The target is a UspA domain-containing protein.

Target sequence: MDCEPAHRLGGTMTIAVVHKDSPEGRAAIVAAARESVGRSEELLVLHVLDDVNIGDTADTGDTEDDRAALRGEIQSALDAGGFSETKWDLRTTEHDGDPVTALVNLVHGAGVDLLIVGTRRMSPIGKFLLERPLQRLLLEVEAPILVVKEPLPAE

Starting binder sequence: GYTLEELREFYEESKDRLKEMVEEGASDEEIRAFGESAIEKFREMKKENPDDKEFLRLANRMIQIVGFIIYQPDHPQYVDFDDEDGSLPLPNN

All structures and effects on binding here are computed predictions, not measurements.

What happens when the binder takes valine in place of Lys15, which hydrogen-bonds to target Gln135, and glutamate in place of Asp74, which forms a salt bridge with target Arg121?

Result: Predicted binding is much stronger, and both substitutions carry forward. Val15 only grazes the target, Glu74 keeps the bridge, and binder Asp16 now pairs with target Arg132. Removing a positive charge near Arg132 may help, though neither substitution is tested alone.

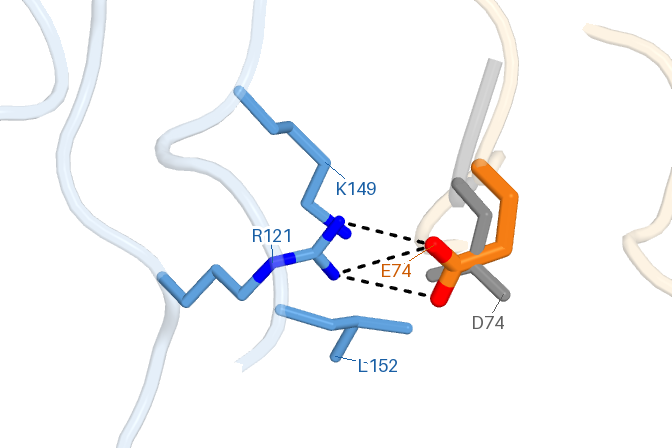
Glutamate (orange) in place of Asp74 (gray), with target Arg121 and Lys149 (blue). These views use one predicted model apiece and draw its polar contacts as dashes; the text goes by what most predictions agree on, which may be fewer bonds.

What about glutamate in place of Lys19, tyrosine in place of Phe68 and arginine in place of Phe81? Lys19 touches target Leu129, Phe68 meets target Leu130, Val147 and Lys149, and Phe81 has no lasting partner.

Result: Predicted affinity increases, making this the best design so far. Glu19 adds a salt bridge to target Arg132, and Tyr68 also reaches target Thr119. An acidic first helix plausibly suits that arginine.

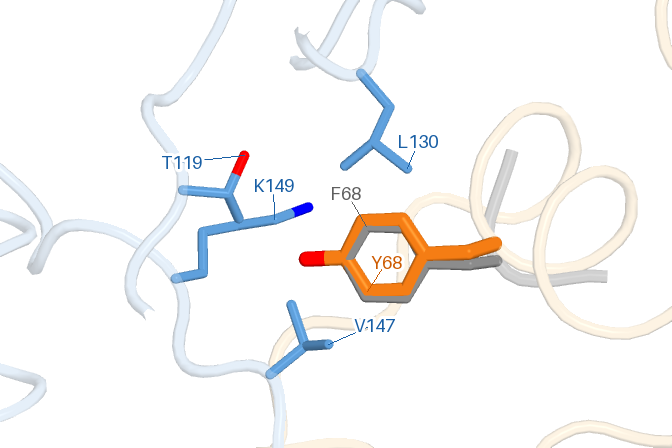
Tyrosine in place of Phe68, with target Thr119, Leu130, Val147 and Lys149.

Binder Leu58 rests on target Leu139, Pro73's backbone hydrogen-bonds to target Lys149, and Asn93 brushes target Glu35. What if they become methionine, tryptophan and histidine, respectively?

Result: The design is predicted to bind worse. Trp73 lies against target Pro124 and Lys127, the binder shifts, and its Glu74 bridge disappears. The bulky ring may pull the loop out of position.

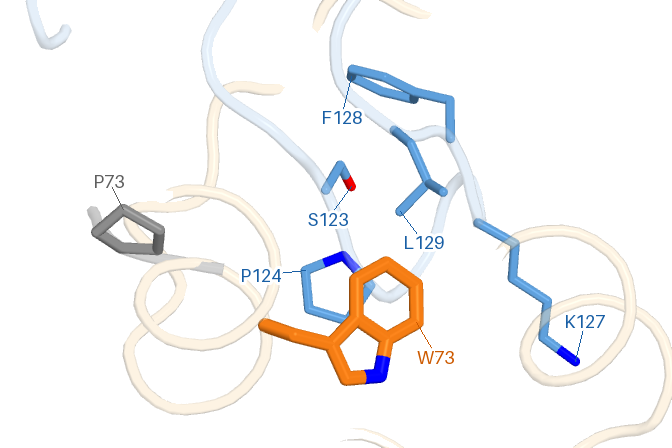
Tryptophan in place of Pro73 near target Pro124 and Lys127, with the old binder overlaid on the new pose.

How does the binder fare with valine in place of Ile69, glutamate in place of Gln72 and tryptophan in place of Tyr78? On the target, Ile69 touches Leu130, Gln72 hydrogen-bonds to Lys149, and Tyr78 covers Leu114 and Leu146.

Result: This is a predicted loss. Val69 switches to target Leu129, Glu72 holds Lys149 through a backbone hydrogen bond, and Trp78 adds target Pro144. The shorter valine may cover Leu130 less well.

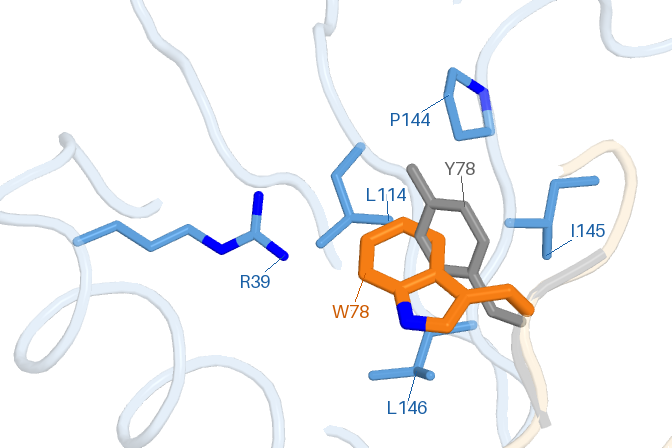
Tryptophan in place of Tyr78, with target Leu114, Pro144 and Leu146.

And with methionine in place of Ile69 and glycine in place of Gln72, the same partners of target Leu130 and Lys149?

Result: Predicted affinity decreases sharply. Met69 reaches target Leu130 and Gln135, but Gly72 makes little contact, and the shifted binder loses Pro73's bond to Lys149. Glycine's flexibility may unsettle the loop.

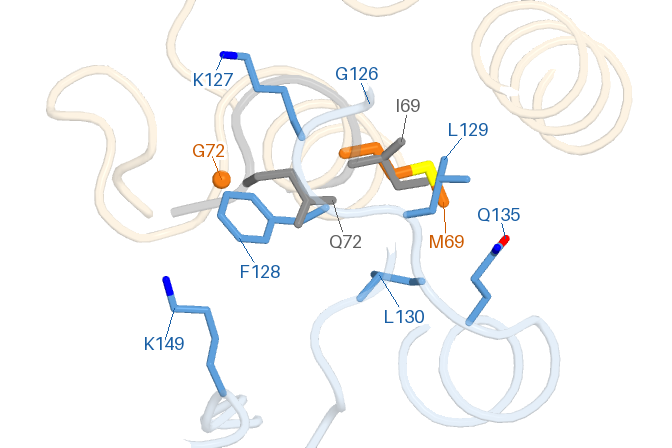
Methionine and glycine in place of Ile69 and Gln72, with target Phe128, Leu130 and Lys149.

What follows from alanine in place of Leu58, which sits against target Leu139, and lysine in place of Pro76, which meets target Leu146 and Val148?

Result: The pair is predicted to weaken binding. Ala58 scarcely reaches Leu139, Lys76 gives up Val148, and binder Tyr78 leaves Leu146. Thinner hydrophobic packing is a likely cause.

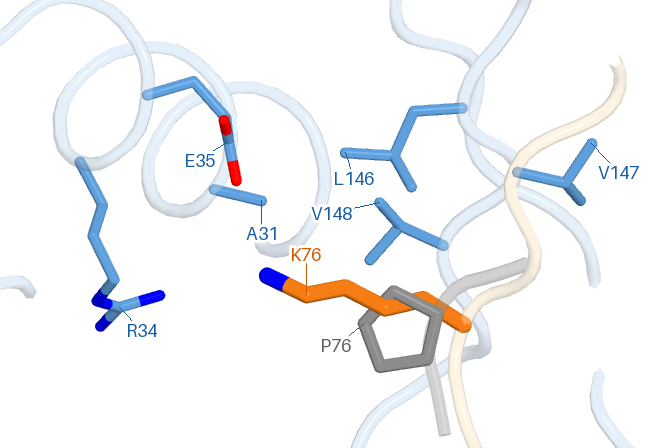
Lysine in place of Pro76, with target Leu146 and Val148.

Binder Glu19 bridges to target Arg132, while Arg57 skims target Val141 and Glu142. What do glutamine in place of Glu19 and lysine in place of Arg57 do?

Result: Predicted binding is about unchanged, and neither is kept. Lys57 has no regular partner. Gln19 trades the bridge for a hydrogen bond to target Leu129's backbone, which may compensate.

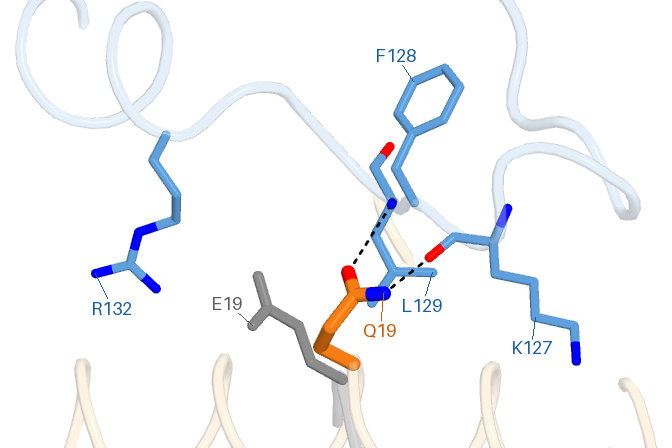
Glutamine in place of Glu19, with target Leu129 and Arg132.

Binder Ile65 nestles against target Gln135, Leu138 and Leu139. What if arginine replaces it, with isoleucine in place of Gln72, bonded to target Lys149, and glutamine in place of Asn93, near target Glu35?

Result: The predicted loss is large. The binder cannot be placed reliably, so its contacts are unknown. Forcing a long, charged side chain against two leucines is one possible cause.

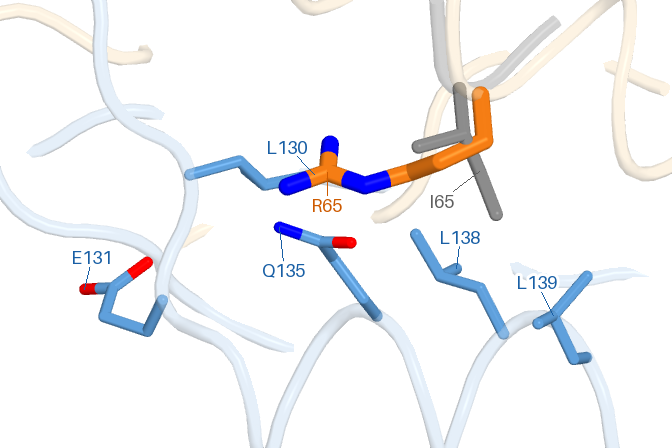
Arginine in place of Ile65, overlaid on the earlier pose, with target Gln135, Leu138 and Leu139.

What would you expect from histidine in place of Tyr11, which hydrogen-bonds to target Gln135 and touches Leu139, plus glutamate in place of Leu18, which lacks a consistent target contact?

Result: Predicted binding is weaker. His11 keeps Leu139 but loses the hydrogen bond, perhaps because it is shorter. Glu18 offers only a glancing contact with target Phe128.

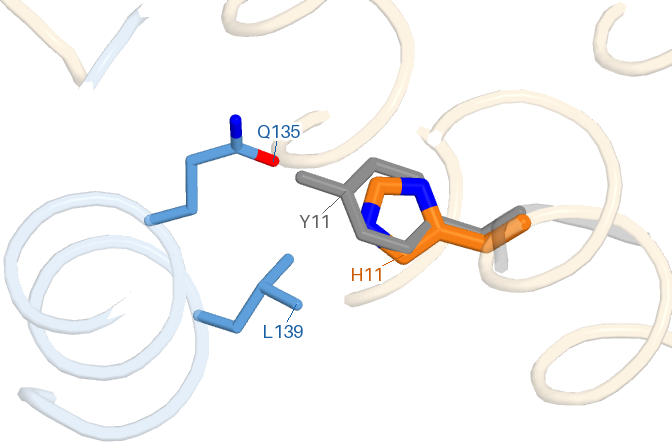
Histidine in place of Tyr11, with target Gln135 and Leu139.

How about valine in place of Ile65, phenylalanine in place of Val79 and leucine in place of Asp80? On the target, Ile65 meets Gln135, Leu138 and Leu139, Val79 touches Leu138 and pairs backbones with Ile145, and Asp80 lies against Pro144.

Result: Together they are predicted to strengthen binding, and this becomes the best design so far. The binder shifts: Leu80 takes over Val79's role, Phe79 spreads across target Pro144, Ile145 and Leu146, and Val65 retains only Leu138. Binder Arg8 also gains a salt bridge to target Glu140. The more hydrophobic binder strand probably suits the target's nonpolar strand edge.

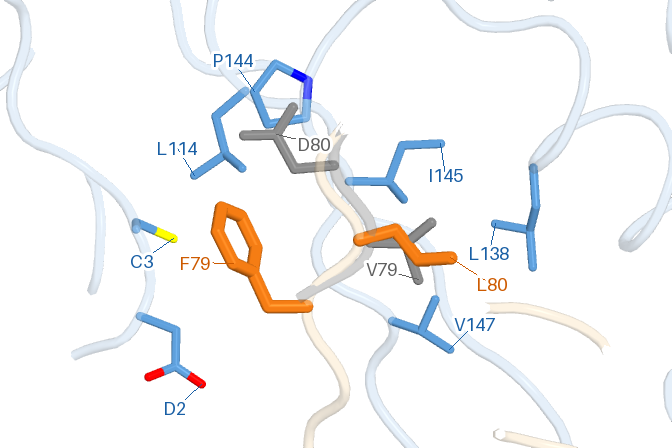
Phenylalanine and leucine in place of Val79 and Asp80 near target Leu138, Pro144 and Ile145, with the old binder overlaid on the new pose.

Along that same stretch around target Ile145, what comes of threonine in place of Phe79 and tyrosine in place of Leu80?

Result: The design is predicted to bind far worse. Tyr80 keeps the backbone pairing, but Thr79 hardly reaches target Ile145 and Leu146. Losing the broad phenyl surface may be costly, though tyrosine could also contribute.

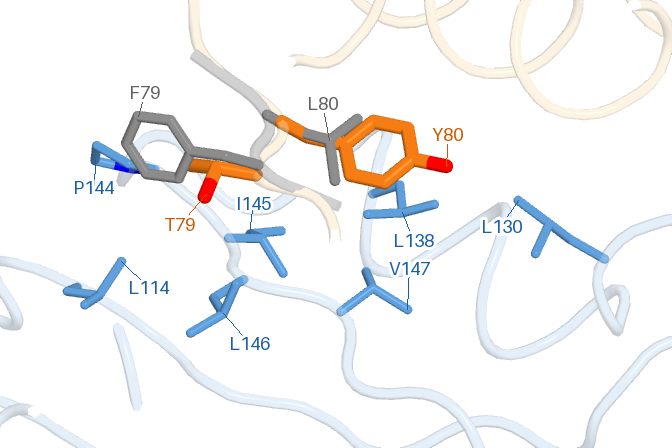
Threonine and tyrosine in place of Phe79 and Leu80, with target Leu138, Ile145 and Leu146.

Binder Pro76 and Leu80 make backbone hydrogen bonds with target Lys149 and Ile145, respectively. What happens with threonine in place of Pro76 and aspartate in place of Leu80?

Result: Predicted affinity decreases. Both bonds go, as Thr76 settles on target Leu146 and Val148 and Asp80 merely grazes target Pro144. A charged aspartate is probably ill suited to leucine's nonpolar site.

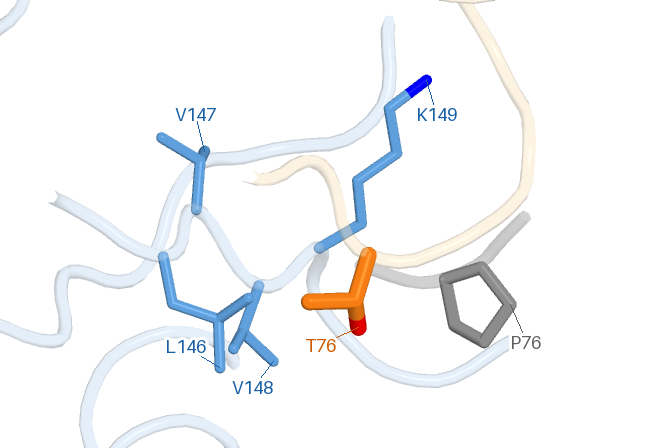
Threonine in place of Pro76, with target Leu146, Val148 and Lys149.

Binder Asp16 and Glu19 both pair with target Arg132, and Gln72 now leans on target Met122. What if they become glycine, isoleucine and tryptophan, respectively?

Result: Predicted binding is much weaker. Both salt bridges vanish, and Trp72 leaves Met122. Losing Glu19's bridge was tolerated earlier, so the cost may lie in losing both, in putting glycine in a helix, or in tryptophan's bulk.

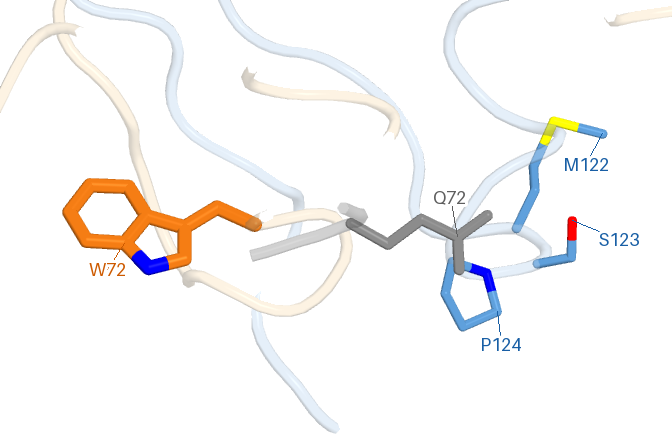
Tryptophan in place of Gln72, with target Met122, Ser123 and Pro124.

What about methionine in place of Arg57 and lysine in place of Arg61? Both arginines hydrogen-bond to the target's backbone, Arg57 at Leu139 and Arg61 at Leu138, Val141 and Ala143.

Result: A large predicted loss follows. Met57 disengages, while Lys61 bonds to target Leu139 and Val141. Lysine probably cannot match the way arginine's forked tip spans the carbonyls at this helix end, though its effect is not isolated.

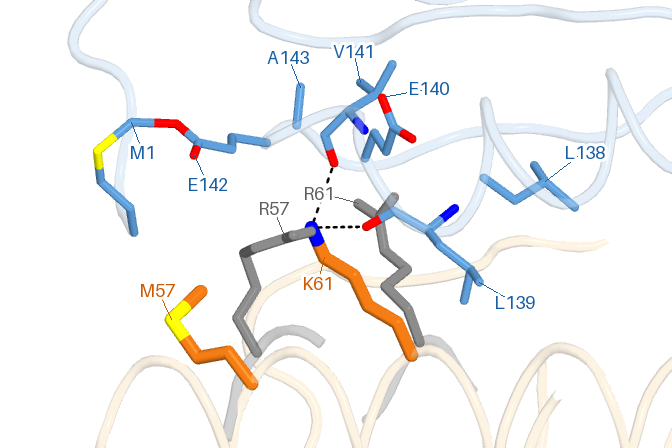
Methionine and lysine in place of Arg57 and Arg61, with target Leu138, Leu139, Val141 and Ala143.

What do you expect from glutamate in place of Asp28, which has no stable target partner, and asparagine in place of His75, whose backbone hydrogen-bonds to target Lys149?

Result: Predicted affinity stays about level, and neither is kept. Glu28 remains unengaged and Asn75 preserves the bond, presumably because it depends little on the side chain.

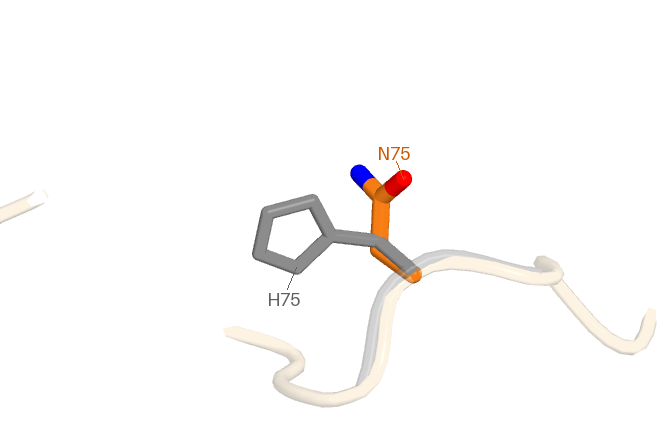
Asparagine in place of His75, with no target residue close enough to draw.

The best design overall carries Val15, Glu19, Val65, Tyr68, Glu74, Phe79, Leu80 and Arg81, and is predicted to bind far better than the start.

Final sequence: GYTLEELREFYEESVDRLEEMVEEGASDEEIRAFGESAIEKFREMKKENPDDKEFLRLANRMIQVVGYIIYQPEHPQYFLRDDEDGSLPLPNN

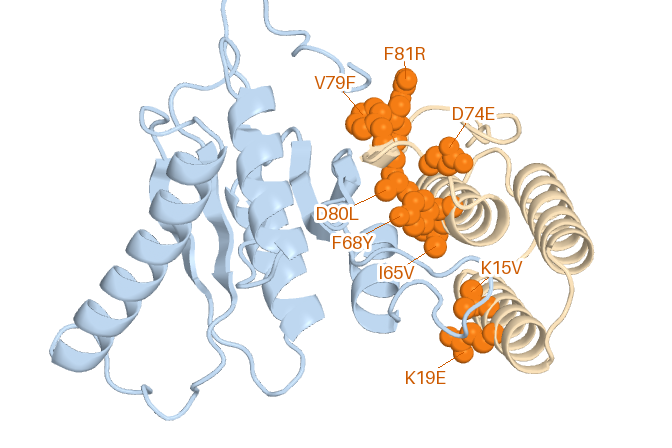
The final complex, with the target pale blue, the binder pale orange and substituted side chains as orange spheres.

What, then, does this target want? The predictions favor a binder strand that pairs with target Ile145 and Val147 and has hydrophobic side chains at positions 79 and 80. They favor arginines at binder positions 57 and 61 for the backbone around target Leu139, and nonpolar residues at 58, 65 and 69, with an aromatic ring at 68, over the target's leucines. On the binder's first helix, they favor tyrosine at 11 for target Gln135, with valine at 15 and acids at 16 and 19 near target Arg132.

They disfavor charge at binder positions 65 and 80, a small polar residue at 79, and replacing Gln72, Pro73 or Pro76. Because every substitution comes with others, each of these preferences remains an inference.